Designing a nanobody against Psb28

The target was Psb28, a small cyanobacterial protein associated with photosystem II assembly. The site comprised two exposed strands, one near each end of the chain, and the face of a neighbouring helix. All structures and binding effects described here were computed, and none were measured.

Target sequence: MTARIQLAIGIDEEASDVKITRSKDGDTSVAVFFFESPNCMTGPNAATNEILGMYMIDEEGEIITRNVNAKFINGKSAGIEAIHKINGQYEWERFLRFMNRYAEANGMSLNKA

Starting nanobody: DVQLVESGGGLVQAGGSLRLSCAASGFTFDDEFMYWGRQAPGKGREWVSGIFWDASLAAYASSVKGRFTISRDNAKNTLYLQMNNLKPEDTALYYCVKDRAFIIFGKNGWSDNAYWGQGTQVTVSS

Predicted starting complex, target first:
Amino acid sequence: MTARIQLAIGIDEEASDVKITRSKDGDTSVAVFFFESPNCMTGPNAATNEILGMYMIDEEGEIITRNVNAKFINGKSAGIEAIHKINGQYEWERFLRFMNRYAEANGMSLNKA
Amino acid sequence: DVQLVESGGGLVQAGGSLRLSCAASGFTFDDEFMYWGRQAPGKGREWVSGIFWDASLAAYASSVKGRFTISRDNAKNTLYLQMNNLKPEDTALYYCVKDRAFIIFGKNGWSDNAYWGQGTQVTVSS
Repeated sequence: MTARIQLAIGIDEEASDVKITRSKDGDTSVAVFFFESPNCMTGPNAATNEILGMYMIDEEGEIITRNVNAKFINGKSAGIEAIHKINGQYEWERFLRFMNRYAEANGMSLNKA
Repeated sequence: DVQLVESGGGLVQAGGSLRLSCAASGFTFDDEFMYWGRQAPGKGREWVSGIFWDASLAAYASSVKGRFTISRDNAKNTLYLQMNNLKPEDTALYYCVKDRAFIIFGKNGWSDNAYWGQGTQVTVSS
């Protein structure tokens, strides 16, 4: 099963970047995904697609965040930002498994060291 | 003061290997994401590889995947890059970088808070 991210149902997206920050005590992490020109906004039927969240989908199921915001520069759309908060070790390990699968699909490798 | 001191660069023939080191001081090394970046003549800075604070995960640019291995020794405050099967296009000034953030797939590659060393030159002859 190929790991994928969707903002609109059925439309796969490629994140432009993912920024992960770790709290100082290590209890929480925040992953911020940025989509500069998301497929759901630039393809056919762009006007009819509804963005309700970000769905991180792999063989284990879905990880969902509803914290999704349009970004604007000088009144023009600059992309979509999705924020996923990760609390505790269990959520962190699940997120890393997804990210590893997703990175592999996009030509990057996340390896255990 | 924060210091990142890279070493291990040099001249090598294509197909050869080099191991870069970065000695870190002036901060808590095992709190930081660490990276290698590089800059070829006349080009912008390129993200090469990054590694989590505890070495639990590493990431590589597609151009170096399978040839380079990033590692860290938190007891010695040292970051490493093992470079195998070197190619002329790997010729660049290689930088050690620290950051409180880990950026994957980024077009800019780095956060605003990244701190860069002075670099070590790697030259790969054909």

Numbering runs sequentially along each chain, without an antibody scheme. In the starting model, the binder's CDR3 paired its backbone with target V18 and I20, while CDR2 paired with target N111 and A113. Each design was made from the best design so far, and replacements were carried forward only where stated.

1. A101->S replaced a CDR3 alanine that rested against target K19. Introduced into the starting nanobody, it did not alter predicted binding. The serine only grazed target I20 and T21, suggesting that the small contact with K19 had contributed little.

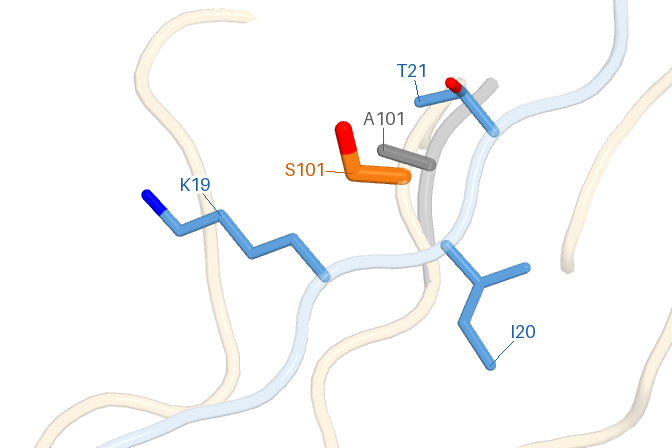
A101->S is shown with the old side chain in gray, the new one in orange, and target K19, I20 and T21 in blue. Each close-up shows one of several predicted models, with close polar atoms joined by dashes; the text counts only contacts that most of the models share.

2. F105->V shrank a CDR3 side chain nestled among target V18, Y102, A103, N106 and M108. The predicted outcome was essentially unchanged affinity. Valine kept only a glancing contact with target M108, and the contacts did not explain why losing so much packing was tolerated.

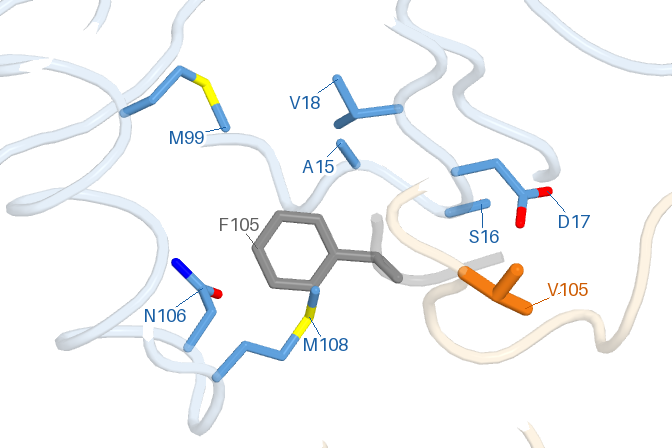
F105->V is shown with target V18, M99, N106 and M108.

3. W53->R replaced a CDR2 tryptophan lying against target R22. This tended to leave modelled binding alone. The new arginine hydrogen-bonded to the backbone of that same residue, perhaps compensating for the lost ring.

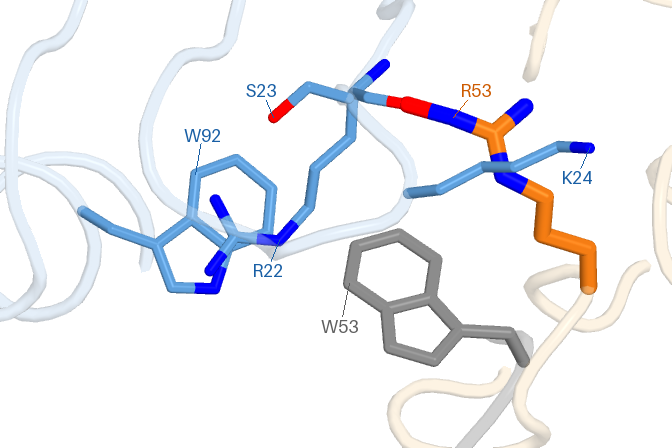
W53->R is shown with target R22, S23, K24 and W92.

4. G106->K added a long, charged side chain where CDR3 brushed target S16 and D17. The replacement made no appreciable difference to predicted binding. Lysine likewise only brushed those residues, and gains elsewhere, including binder W53 against target W92, apparently added little.

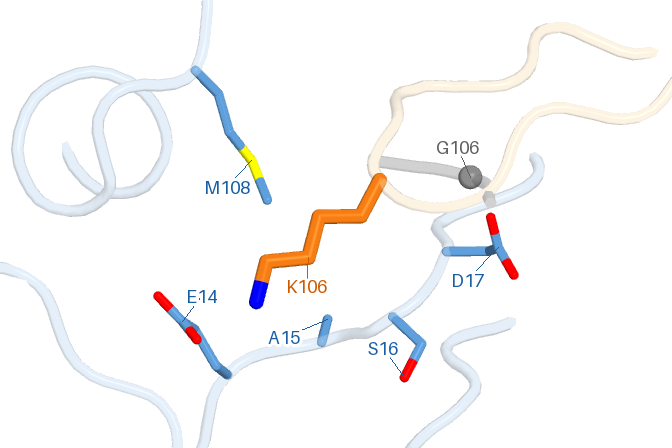
G106->K is shown with target A15, S16, D17 and M108.

5. F33->Y added a hydroxyl to a CDR1 ring that scarcely reached target I20. The prediction was a gain of affinity, and the replacement was carried forward. Tyrosine hydrogen-bonded to the backbone of target R22, probably anchoring CDR1 through a polar group that phenylalanine lacked. Nearby, binder F52 settled against target R22, binder W53 shifted to target K24, and binder F102 met target L110.

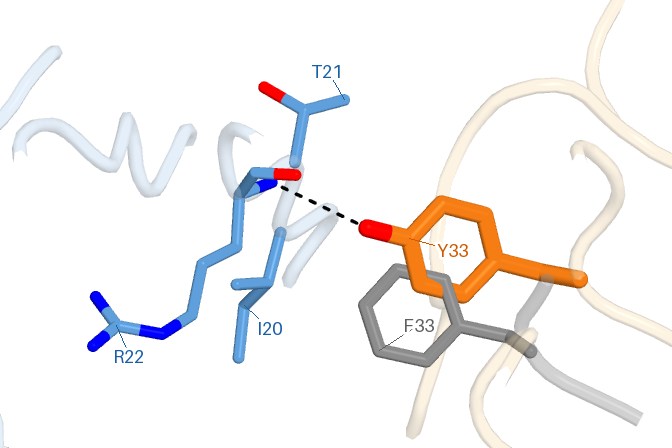
F33->Y is shown with target I20, T21 and R22.

6. S56->P replaced a CDR2 serine whose backbone bonded to that of target A113. This worsened modelled binding. Proline kept the bond and contacted target K112, but binder Y33 lost its hydrogen bond to target R22, and binder D31 its salt bridge to target K24. The constrained backbone may have disturbed how the loops sat.

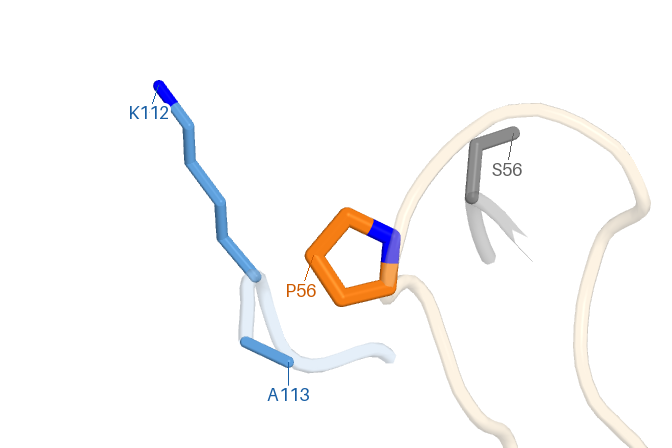
S56->P is shown with target K112 and A113.

7. S56->N and A58->I changed two CDR2 residues paired through their backbones with target A113 and N111, respectively. Swapped into the best design so far, they left predicted binding about the same. Both bonds survived, as seemed reasonable for main-chain interactions.

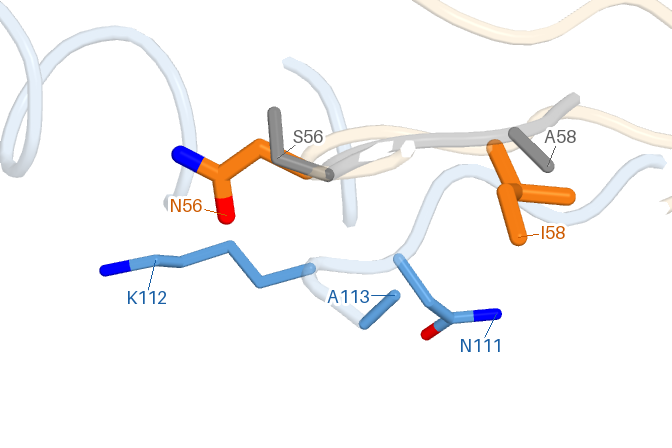
S56->N and A58->I are shown with target N111, K112 and A113.

8. A59->V enlarged a CDR2 residue in light contact with target S109 and L110. The predicted outcome was a loss of affinity. Valine pressed against target L110, while binder F102 lost its contact there. The branched side chain may have displaced a more useful partner, despite new CDR3 contacts with target V18 and I20.

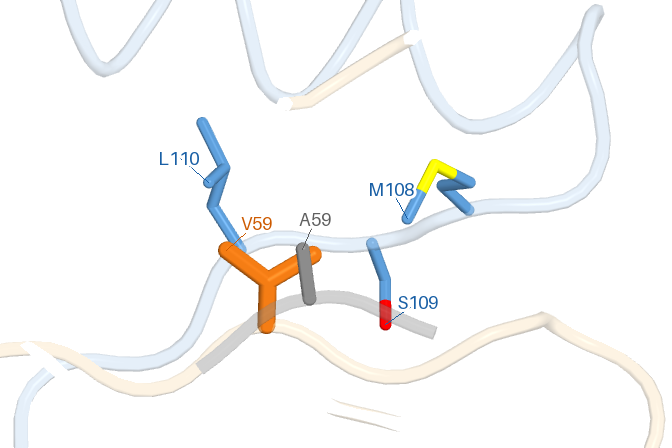
A59->V is shown with target M108, S109 and L110.

9. F52->Y put a hydroxyl on the CDR2 ring lying against target R22 and W92. This weakened modelled binding. Tyrosine retained only the W92 contact, and binder W53 and F102 came away from target K24 and L110. The position probably had little room for an extra polar group.

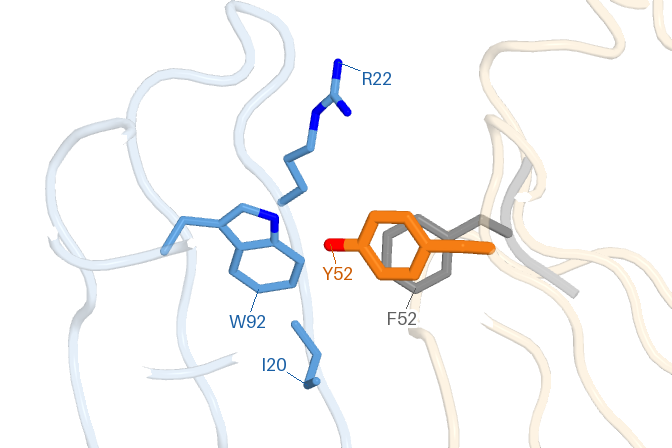
F52->Y is shown with target I20, R22 and W92.

10. S56->Y placed a large ring on the CDR2 residue paired with target A113. In the best design so far, it did not change predicted binding. Tyrosine kept the backbone bond and reached target W92, L96 and K112, so the added packing brought no evident benefit.

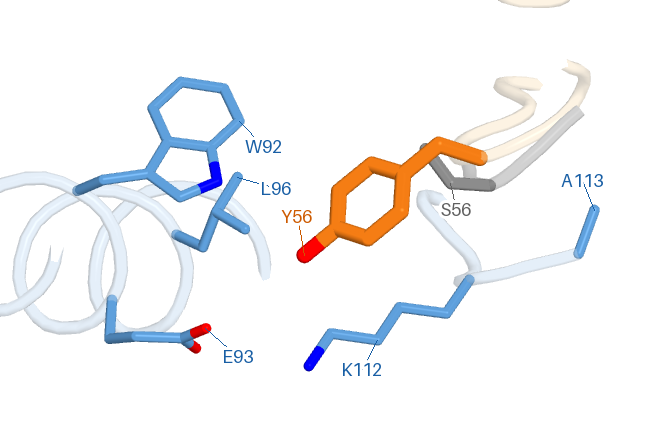
S56->Y is shown with target W92, L96, K112 and A113.

11. D31->Q removed the CDR1 charge that formed a salt bridge with target K24. The prediction was lower affinity. Glutamine found no lasting partner, and binder F52 and W53 lost their contacts with target R22 and K24. The charge pair had probably helped hold this edge of the interface in place.

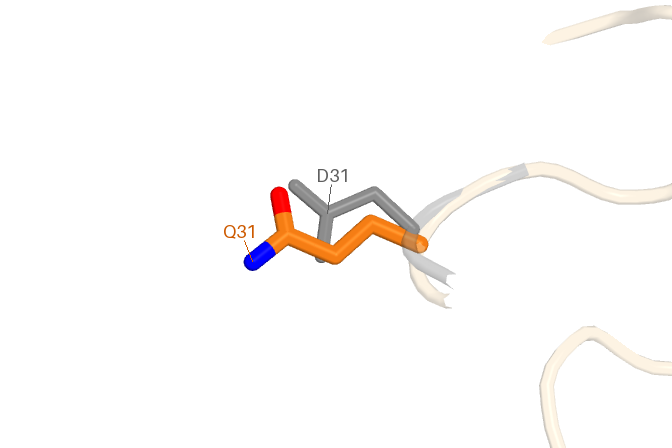
D31->Q is shown with the old binder laid onto the new pose and no target residue close enough to draw.

12. G109->R replaced a CDR3 glycine that lightly touched target D17. Modelled binding worsened, although arginine formed a salt bridge with target E36. The contacts did not explain the loss; the loop may have needed glycine's conformational freedom.

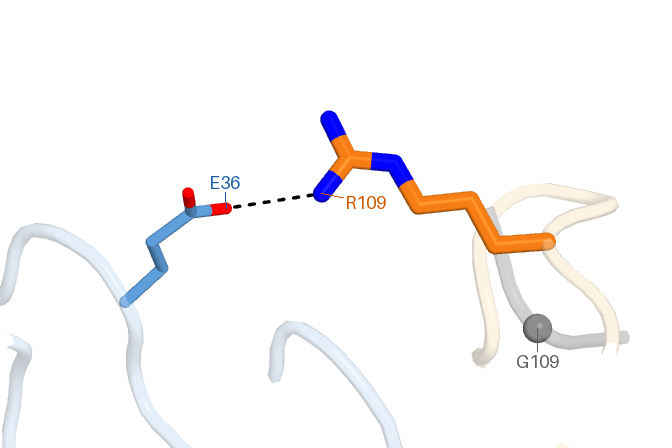
G109->R is shown with target E36, the old binder laid onto the new pose.

13. F102->Y and K107->H came together in CDR3, where the phenylalanine lay against target I20 and L110 and the lysine against target S16. Swapped in, they greatly impaired predicted binding. Tyrosine kept the backbone bond to target I20 but lost the hydrophobic packing, histidine made only faint contacts, and the salt bridge to target K24 disappeared. A hydroxyl among nonpolar side chains was a plausible cause, but neither replacement was tested alone.

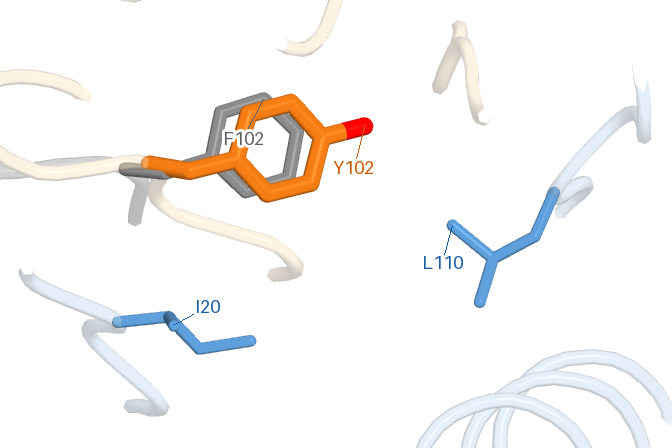
F102->Y is shown with target I20 and L110.

14. F52->I exchanged the CDR2 ring beside target R22 and W92 for a branched aliphatic group. The predicted outcome was a loss of affinity. Isoleucine held only W92, binder D31 and W53 switched from target K24 to R22, and binder S56 lost its bond to target A113. Taken with the tyrosine result, this suggested that both ring shape and nonpolar character mattered.

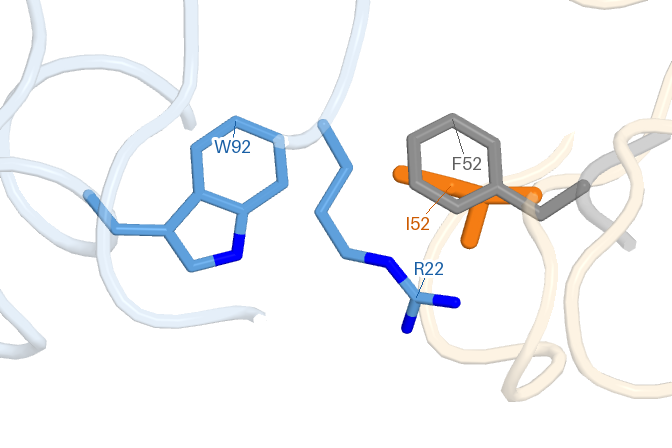
F52->I is shown with target R22 and W92.

15. A58->M and W110->E changed a CDR2 residue backbone-bonded to target N111 and a CDR3 residue with no consistent target contact. The pair improved modelled binding, and both were carried forward. Methionine kept the bond and lay along target N111 and A113, while glutamate remained without a steady partner. The extra packing may have helped, but the two contributions could not be separated.

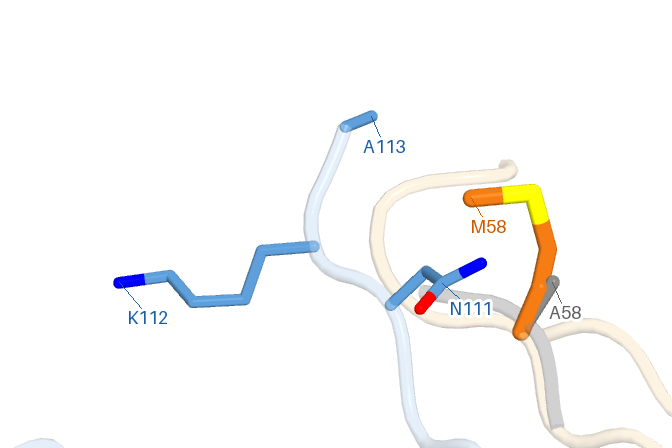
A58->M is shown with target N111, K112 and A113.

16. F52->Y was made again, now alongside binder M58 and E110, with the original ring still against target R22 and W92. Here it severely impaired predicted binding. Tyrosine again lost the R22 contact, and binder D30, D31 and Y33 lost their polar links to target K24 and R22. The hydroxyl seemed to unsettle the neighbouring CDR1.

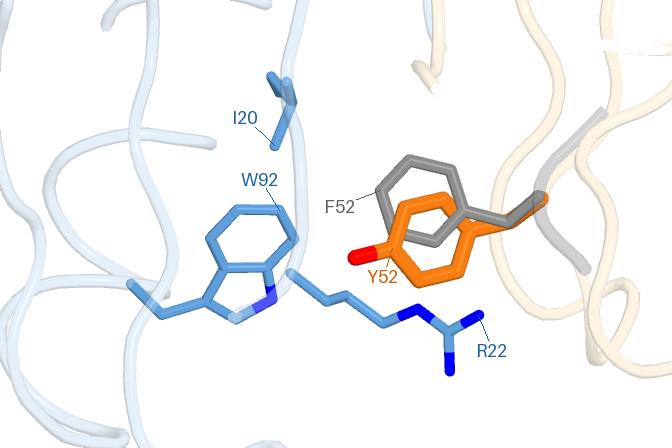
F52->Y is shown in this later background with target I20, R22 and W92.

17. G106->L put a hydrophobic side chain on the CDR3 glycine that skimmed target S16 and D17. The prediction was a large gain of affinity, and the replacement was kept. Leucine lodged among target A15, Y102, N106 and M108 and made a backbone bond with target S16. Binder F105 left much of that patch and moved against target D17. Since lysine here had been neutral in the starting nanobody, the gain probably reflected a nonpolar fit more than the mere removal of glycine.

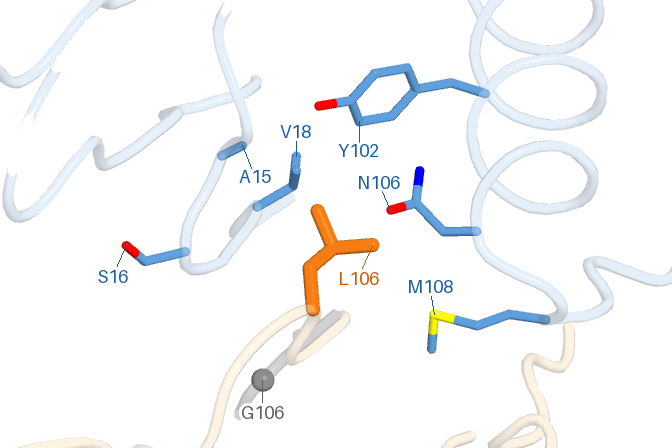
G106->L is shown with target A15, S16, Y102, N106 and M108, the old binder laid onto the new pose.

The best design overall was design 17, carrying F33->Y, A58->M, G106->L and W110->E. It was predicted to bind far better than the starting nanobody, with a confidently modelled interface.

Final sequence: DVQLVESGGGLVQAGGSLRLSCAASGFTFDDEYMYWGRQAPGKGREWVSGIFWDASLMAYASSVKGRFTISRDNAKNTLYLQMNNLKPEDTALYYCVKDRAFIIFLKNGESDNAYWGQGTQVTVSS

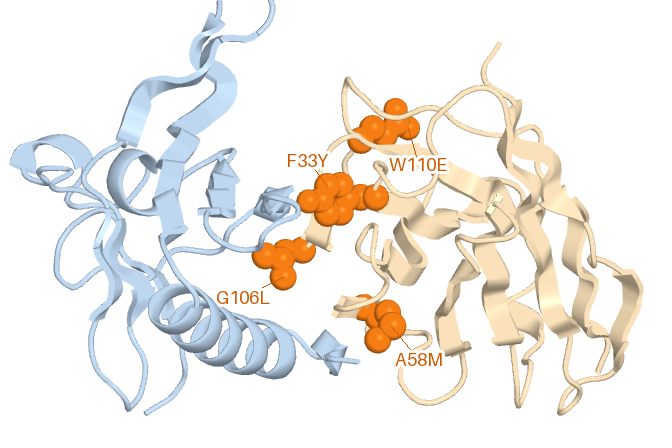
The final complex is shown with the target in pale blue, the binder in pale orange, and side chains that differ from the start as orange spheres.

The predictions favored a binder that paired its backbone with both target strands: binder F102, I104, L106 and K107 along target I20, V18 and S16, and binder S56, M58 and Y60 along target A113, N111 and S109. For packing, they favored leucine at binder 106, facing target Y102 and M108, and phenylalanine at binder 52, against target R22 and W92. At the polar edge, they favored tyrosine at binder 33 for the backbone of target R22, and aspartate at binder 31 for target K24. Support for binder F102, K107, M58 and E110 came only from paired replacements.

On the binder, the predictions argued against tyrosine or isoleucine at 52, proline at 56, valine at 59, arginine at 109 and loss of the charge at 31. An added contact was often not enough: the favored designs gained theirs while preserving the backbone pairing and the hold on target R22 and K24.